# Side-chain replacements in a nanobody directed at a Clostridiaceae hemerythrin

The target was a hemerythrin from Clostridiaceae, possibly a single domain of it: MIKWDEKFSCGIEVFDKQHQKLFEMIQQLHEEILKHKDNLYDNYDTINSIIAELKGYTLEHFKEEEEKMRQYGYSELLHHRVEHKKFIDKVQQLTKKDIDVDQIGITIEIVDFIASWIGNHILKTDMKYSEFLRQQGVQ

The starting binder was a nanobody: QVQLVESGGGLVQAGDSLRLSCAASGRTDDIYKMGWFRQAPGKERERVASIYRVLESTDYADSVKGRFTISRDNAKRTLYLQMNTLKPEDTAVYYCAAADLDLVTYWGQGTQVTVSS

Predicted starting complex, target first:
């Protein structure tokens, strides 16, 4: 399970807090799925509410990153926006699957995709732009 | 790119066990889901089992629940399928599959499993 670790710290306080919150939301969702795995259908509204909250928080996080990149003229801003948009589109693709036929499998896949993508994005992409922002004096 | 290579198939008798392996190589750090599929002659390919990278949750087709176990060795980058209490209906070519974060699916070459009555 993905958990916050110092290797994910980018050195920008607001983004580190947001990344920590994302990991907490993913862990909460995973725990809810495990808690109800034998009767996930009966708890579907609760699980979907947490998924919707995670999606919303992720989108606001992306907006804040892109605004900071624009404010300081980060050269790879457009690349980051494309990656963020691709992620959103892929999550939407996954949610179009027939949930009524395989609710457990689709729910697990969506959560695992989000967790995997966020972890890779932080370690590979966010570290690079955060280094640039730190060099500009952003805390 | 990701390469997947299956091994461990063969001819066995009903009631026997068999363990399939799938070695993954290449750019595997973007893989979020792996699984096993099978295709019997004249039938469509069907999902047998799936395993997820972060959640480590597993999912099985109803026809194999309780008999098959999917597992993964992260250090060896190898996916396994333990098949117990094999039936003639399990006769098929078994394929390893992986999906990446661009939603591209990679397939192995397949390994034949034949269960004689």
């Amino acid at each position: 399970m993905i958990k916050w670790d110092e290797k994910f710290s980018c050195g920008i306080e607001v983004f580190d807090k947001q990344h920590q919150k994302l990991f907490e939301m993913i862990q909460q969702l995973h725990e809810e799925i495990l808690k109800h795995k034998d009767n996930l259908y009966d708890n579907y509204d609760t699980i979907n509410s947490i998924i919707a909250e995670l999606k919303g928080y992720t989108l606001e996080h992306f907006k804040e990153e892109e605004e900071k990149m624009r404010q300081y003229g980060y050269s790879e801003l457009l690349h980051h926006r494309v990656e963020h948009k691709k992620f959103i589109d892929k999550v939407q693709q996954l949610t179009k699957k027939d949930i009524d036929v395989d609710q457990i499998g689709i729910t697990i896949e969506i959560v695992d995709f989000i967790a995997s993508w966020i972890g890779n994005h932080i370690l590979k992409t966010d570290m690079k732009y955060s280094e640039f922002l730190r060099q500009q004096g952003v805390q | 790119q990701v390469q997947l290579v299956e091994s461990g198939g063969g001819l066995v008798q009903a009631g026997d066990s068999l363990r399939l392996s799938c070695a993954a190589s290449g750019r595997t750090d973007d893989i979020y889901k792996m699984g096993w599929f099978r295709q019997a002659p004249g039938k469509e390919r069907e999902r047998v089992a799936s395993i997820y990278r972060v959640l480590e949750s597993t999912d099985y087709a109803d026809s194999v629940k309780g008999r098959f176990t999917i597992s993964r060795d992260n250090a060896k980058r190898t996916l396994y399928l333990q098949m117990n209490t094999l039936k003639p209906e399990d006769t098929a070519v078994y394929y390893c599959a992986a999906a990446d974060l661009d939603l591209v699916t990679y397939w192995g070459q397949g390994t034949q499993v034949t269960v004689s009555s």

The site comprised the target's N-terminus and a helical surface including H30, K90 to L94 and I104 to K124, where nonpolar side chains lay among charged ones. Every structure and binding outcome described here was computed, not measured. Numbering is sequential along each chain, without antibody conventions. Replaced positions belong to the binder, and the residues they touch belong to the target. Each trial modified, and was compared with, the best design so far, termed the incumbent.

## 1. Position 102

The first replacement was D to G at position 102 in CDR3, where the aspartate formed a salt bridge with target K90. Following this replacement, predicted binding was reduced. No reliable pose emerged. Glycine removed the charge and may also have loosened the loop.

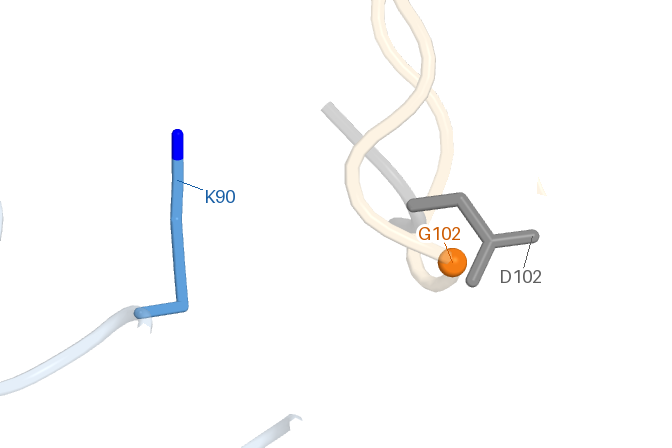
D to G at position 102 beside target K90, with the old side chain gray, the new orange and the target blue. Throughout, dashed lines are the polar contacts of just the one model drawn; some don't hold up in repeat predictions, and the text doesn't count them.

## 2. Positions 29 and 52

This trial combined D to F at position 29 (CDR1) with Y to H at position 52 (CDR2). The backbone of D29 hydrogen-bonded to target N120, while Y52 rested against I108, E109 and D112. The computed result was a loss. The binder could not be placed dependably, and neither replacement could be singled out.

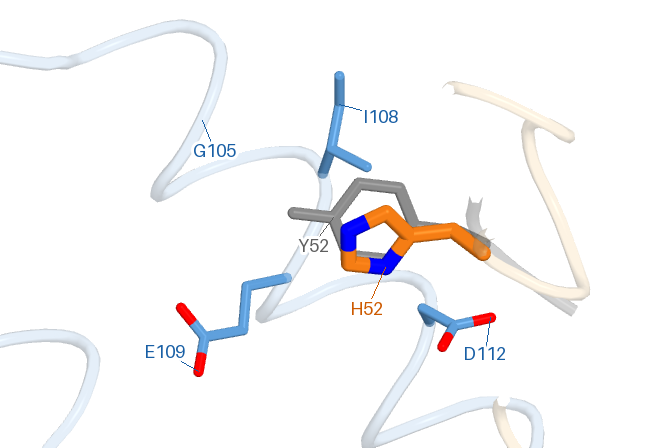
Y to H at position 52, with target G105, I108, E109 and D112.

## 3. Positions 32 and 101

Y to R at position 32 (CDR1) accompanied L to I at position 101 (CDR3). Y32 hydrogen-bonded to target E109 and lay against F113; L101 contacted F113, S116, W117 and N120. This form was predicted to perform worse than the incumbent. Its pose was uncertain, and either replacement might have disturbed packing around F113.

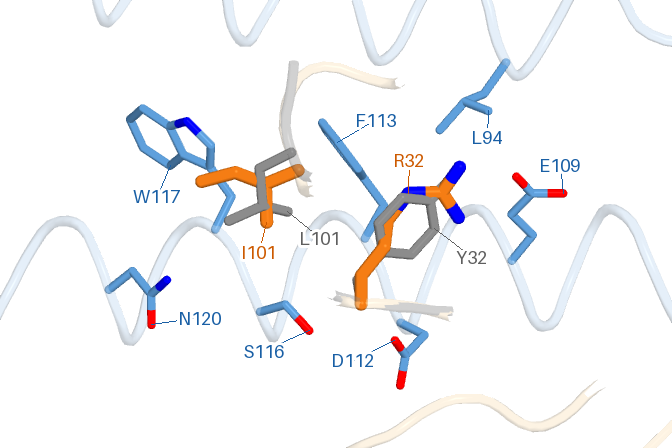
Y to R at position 32 and L to I at position 101, superposed on the earlier pose near target E109, F113 and W117.

## 4. Position 54

The replacement was V to A at position 54 in CDR2. The valine touched target M1, I2, A115 and S116, and its backbone hydrogen-bonded to M1 and D112. In the calculations, the variant performed far better and became the incumbent.

Alanine kept most contacts, but its backbone paired with I2 instead of M1, whose backbone now bonded to binder E56. The smaller side chain probably let the loop settle against the target's N-terminus. The gain came even though binder D102 lost its salt bridge with K90.

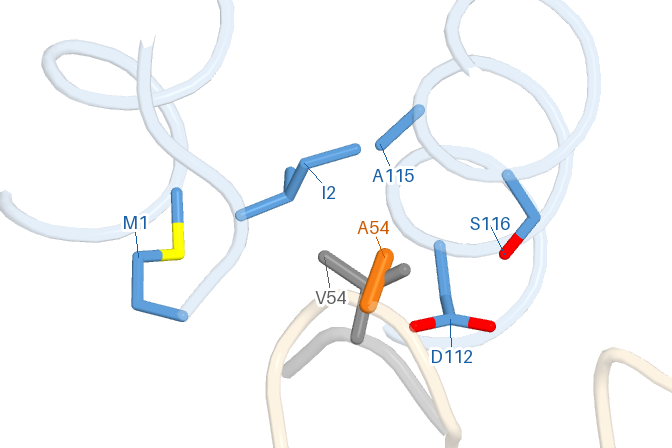
V to A at position 54, with target M1, I2, D112, A115 and S116.

## 5. Positions 52 and 101

Y to Q at position 52 removed the ring beside target I108, and L to Y at position 101 introduced one beside F113 and W117. Predicted binding fell sharply. No credible complex resulted; lost packing at the first position or crowding at the second could have been responsible.

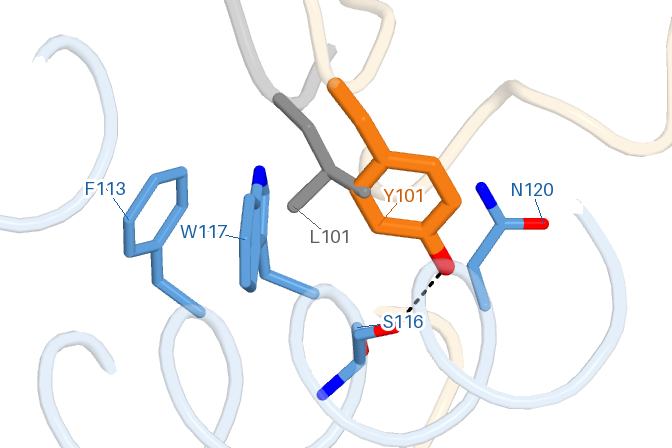
L to Y at position 101, with target F113, S116, W117 and N120.

## 6. Positions 29 and 52

D to H at position 29, which bonded to target N120, was paired with Y to R at position 52, which lay over I108, E109 and D112. Following these replacements, modelled binding was greatly reduced. The pose was unresolved, although arginine might have seemed suited to the two acidic residues.

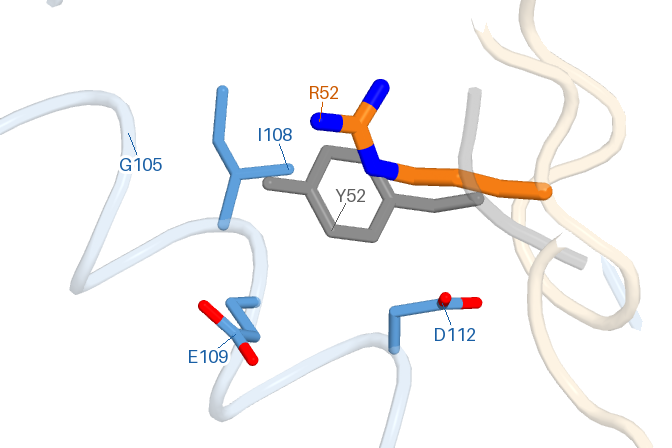
Y to R at position 52, with target G105, I108, E109 and D112.

## 7. Position 101

L to R at position 101 altered the side chain lying against target F113, S116, W117 and N120. The prediction was a large loss. No trustworthy pose remained. This partly aromatic patch probably preferred leucine's size and nonpolar shape to a long, charged chain.

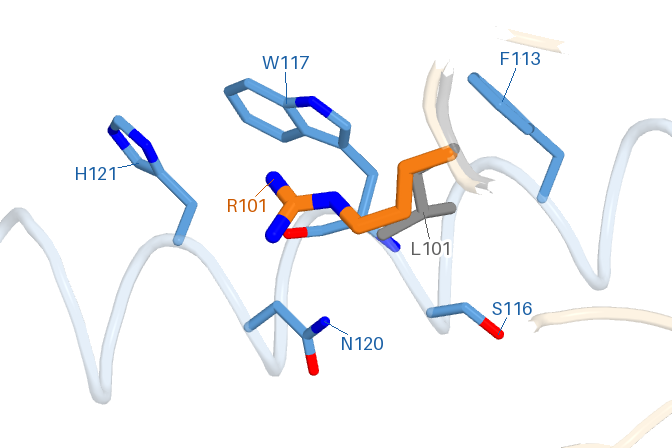
L to R at position 101, superposed on the earlier pose near target F113, W117 and N120.

## 8. Positions 29 and 55

D to A at position 29, the partner of target N120, was combined with L to V at position 55 (CDR2), which touched M1, H30, V111 and D112. This form was expected to bind less well than the incumbent. Valine kept the same partners, but A29 made no lasting contact and binder Y32 no longer packed against E109. CDR1 may have loosened, though the two effects were not separated.

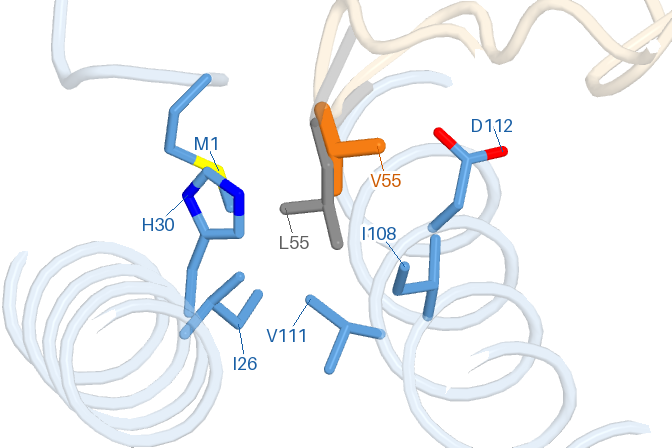
L to V at position 55, with target M1, H30, V111 and D112.

## 9. Position 52

Y to I at position 52 was tested alone, at the contact with target I108, E109 and D112. The variant performed far worse in the prediction. Its placement was unreliable, suggesting that hydrophobicity could not substitute for tyrosine's broad ring and hydroxyl.

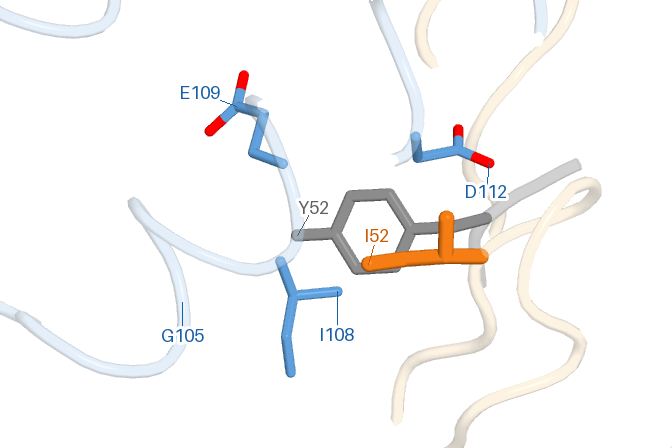
Y to I at position 52, with target G105, I108, E109 and D112.

## 10. Position 103

L to I at position 103 (CDR3) moved the branch point of a side chain touching target K90, Q93, L94 and F113. Computed binding went down. Isoleucine retained all four partners and binder D102 regained its salt bridge, while binder R53 lost a hydrogen bond to N120. These contacts did not clearly explain the loss.

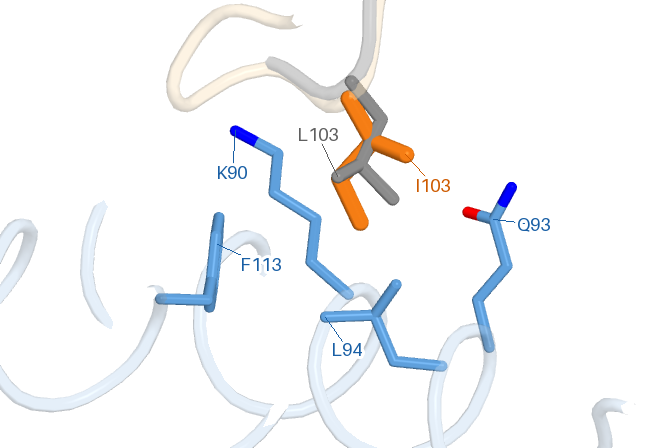
L to I at position 103, with target K90, Q93, L94 and F113.

## 11. Position 102

D to E at position 102 lengthened a residue whose backbone hydrogen-bonded to target K90. Following this replacement, predicted binding was essentially unaltered, and the incumbent stood. Glutamate only grazed K90, so close contact there appeared dispensable.

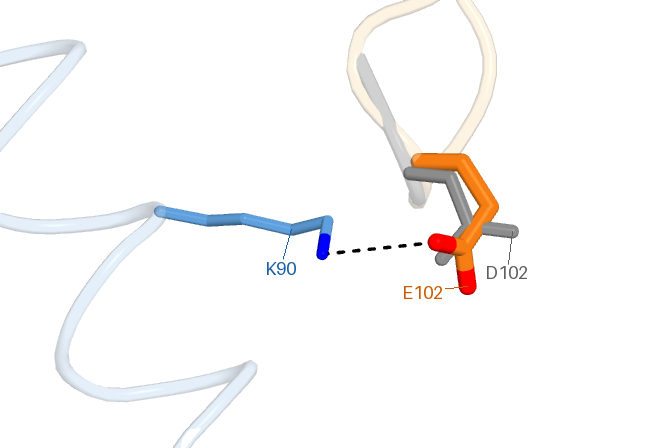
D to E at position 102, beside target K90.

## 12. Position 29

D to G at position 29 removed the side chain from a residue bonded through its backbone to target N120. The computed result was a large loss. No dependable pose was found. Since glycine could make the same bond, the aspartate may have helped shape CDR1 or attract nearby target K124.

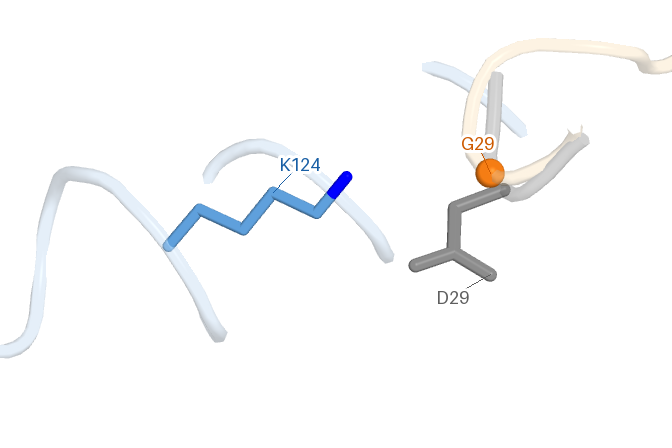
D to G at position 29, superposed on the earlier pose near target K124.

## 13. Positions 52 and 59

Y to R at position 52, over target I108, E109 and D112, was joined by D to Y at position 59 (CDR2), which lay near the like charge of target D102. This form was predicted to perform far worse than the incumbent. R52 lost contact with E109, Y59 found no stable partner, and binder Y32 shifted its packing from E109 to D112 and S116. Losing Y52 was a plausible but unisolated cause.

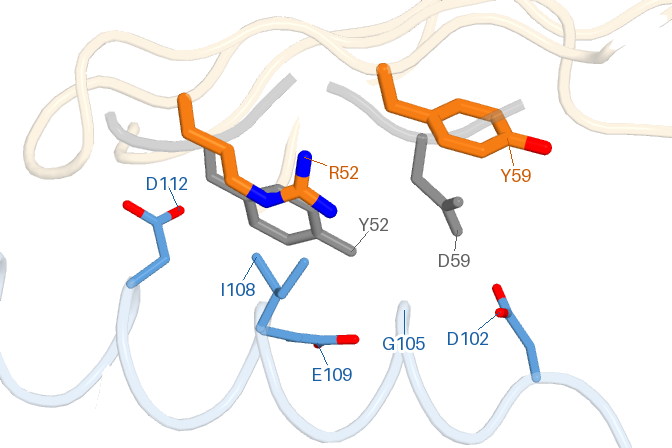
Y to R at position 52 and D to Y at position 59, with target D102, I108, E109 and D112.

## 14. Position 32

Y to K at position 32 replaced the ring that hydrogen-bonded to target E109 and covered F113. The modelled variant performed far worse. Its pose could not be established. As with arginine, a charge complementary to E109 apparently could not replace aromatic packing.

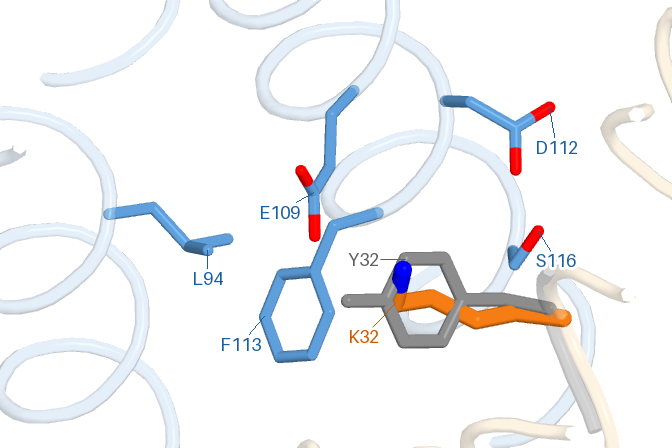
Y to K at position 32, superposed on the earlier pose near target E109 and F113.

## 15. Position 59

D to Q at position 59 neutralised the acid near target D102. Predicted binding rose greatly, and the variant became the incumbent. Glutamine only brushed D102, I104, G105 and I108, so relief of repulsion was the likely reason. Tyrosine had also removed this charge, but alongside the loss of Y52.

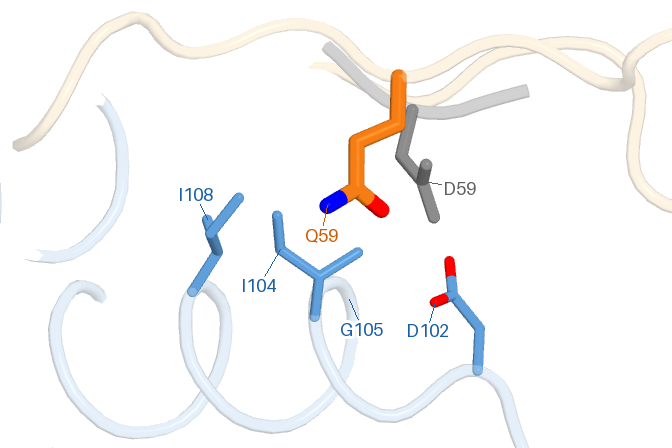
D to Q at position 59, with target D102, I104, G105 and I108.

## 16. Positions 53 and 99

R to L at position 53 (CDR2) was combined with A to K at position 99 (CDR3). R53 contacted target D112, S116 and N120, whereas A99 had no consistent partner. Following these replacements, predicted binding was about the same, and neither was kept. Leucine scarcely reached D112. K99 formed a salt bridge with E109 but approached target K97, and these effects may have cancelled.

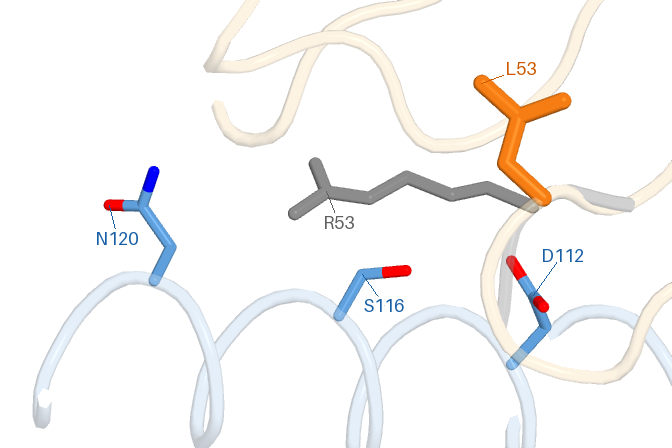
R to L at position 53, with target D112, S116 and N120.

## 17. Positions 57 and 99

S to I at position 57 (CDR2), which hydrogen-bonded to target H30, accompanied A to K at the unengaged position 99. The prediction was a gain, and both replacements were carried forward. I57 nestled against H30, L34 and I108, binder L55 gained a backbone bond to H30, and K99 again paired with E109. Covering this largely nonpolar patch plausibly helped, although neither replacement was tested alone.

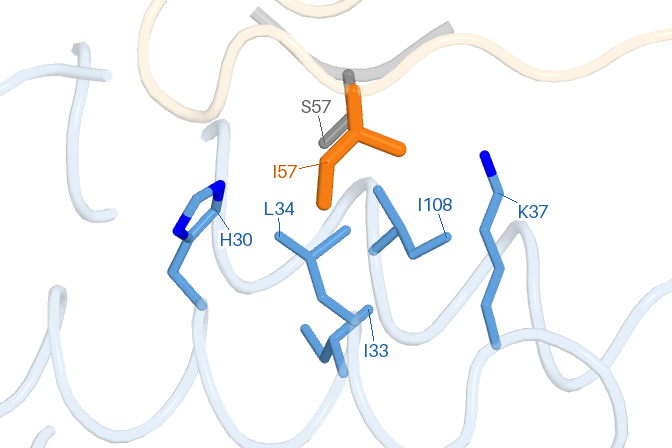
S to I at position 57, with target H30, I33, L34, K37 and I108.

## 18. Position 53

R to L at position 53 was tried alone, where arginine now made only marginal contact with target D112 and S116. This form was predicted to perform on a par with the incumbent, which was retained. Leucine merely skimmed D112, suggesting that the position contributed little.

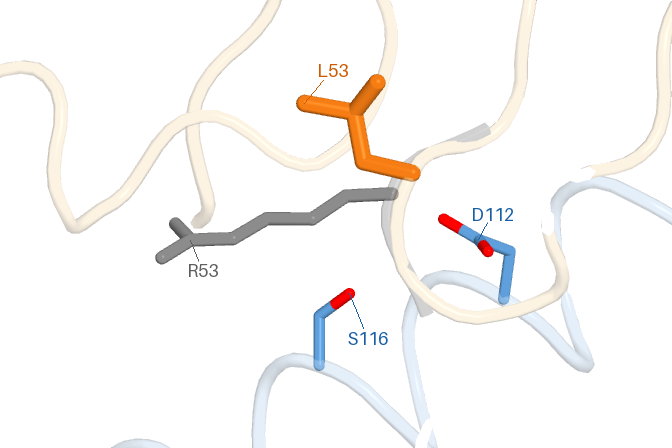
R to L at position 53, with target D112 and S116.

## The resulting design

The best design came from trial 17 and carried A54, I57, Q59 and K99. It was predicted to bind far better than the starting nanobody, with a confidently modelled interface.

Its sequence was: QVQLVESGGGLVQAGDSLRLSCAASGRTDDIYKMGWFRQAPGKERERVASIYRALEITQYADSVKGRFTISRDNAKRTLYLQMNTLKPEDTAVYYCAAKDLDLVTYWGQGTQVTVSS

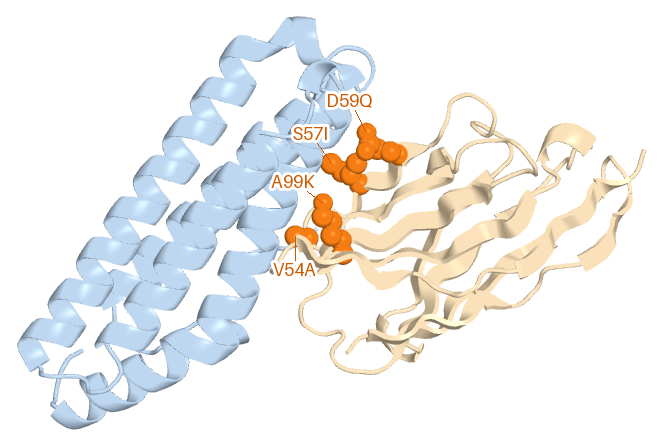
The final complex, with the target pale blue, the binder pale orange and side chains differing from the start as orange spheres.

## What the target wanted from a binder

The predictions favored tyrosines at binder positions 32 and 52, covering target F113, E109 and I108, and leucines at 101 and 103 around F113. They also favored aspartate at 29, which, like the untested binder D30, engaged target N120 and K124.

In CDR2, the clearest predicted gains came from a small alanine at 54, beside the target's N-terminus, and a neutral glutamine at 59, near target D102. Binder L55 remained against H30 and V111. Isoleucine at 57 and lysine at 99 were favored as a pair, while position 53 tolerated leucine and position 102 glutamate.

The predictions argued against glycine at 29 or 102, isoleucine at 52 or 103, and an acid at 59. They also disfavored trading the packed side chains at 32 or 101 for positive charges, even with acidic target residues nearby.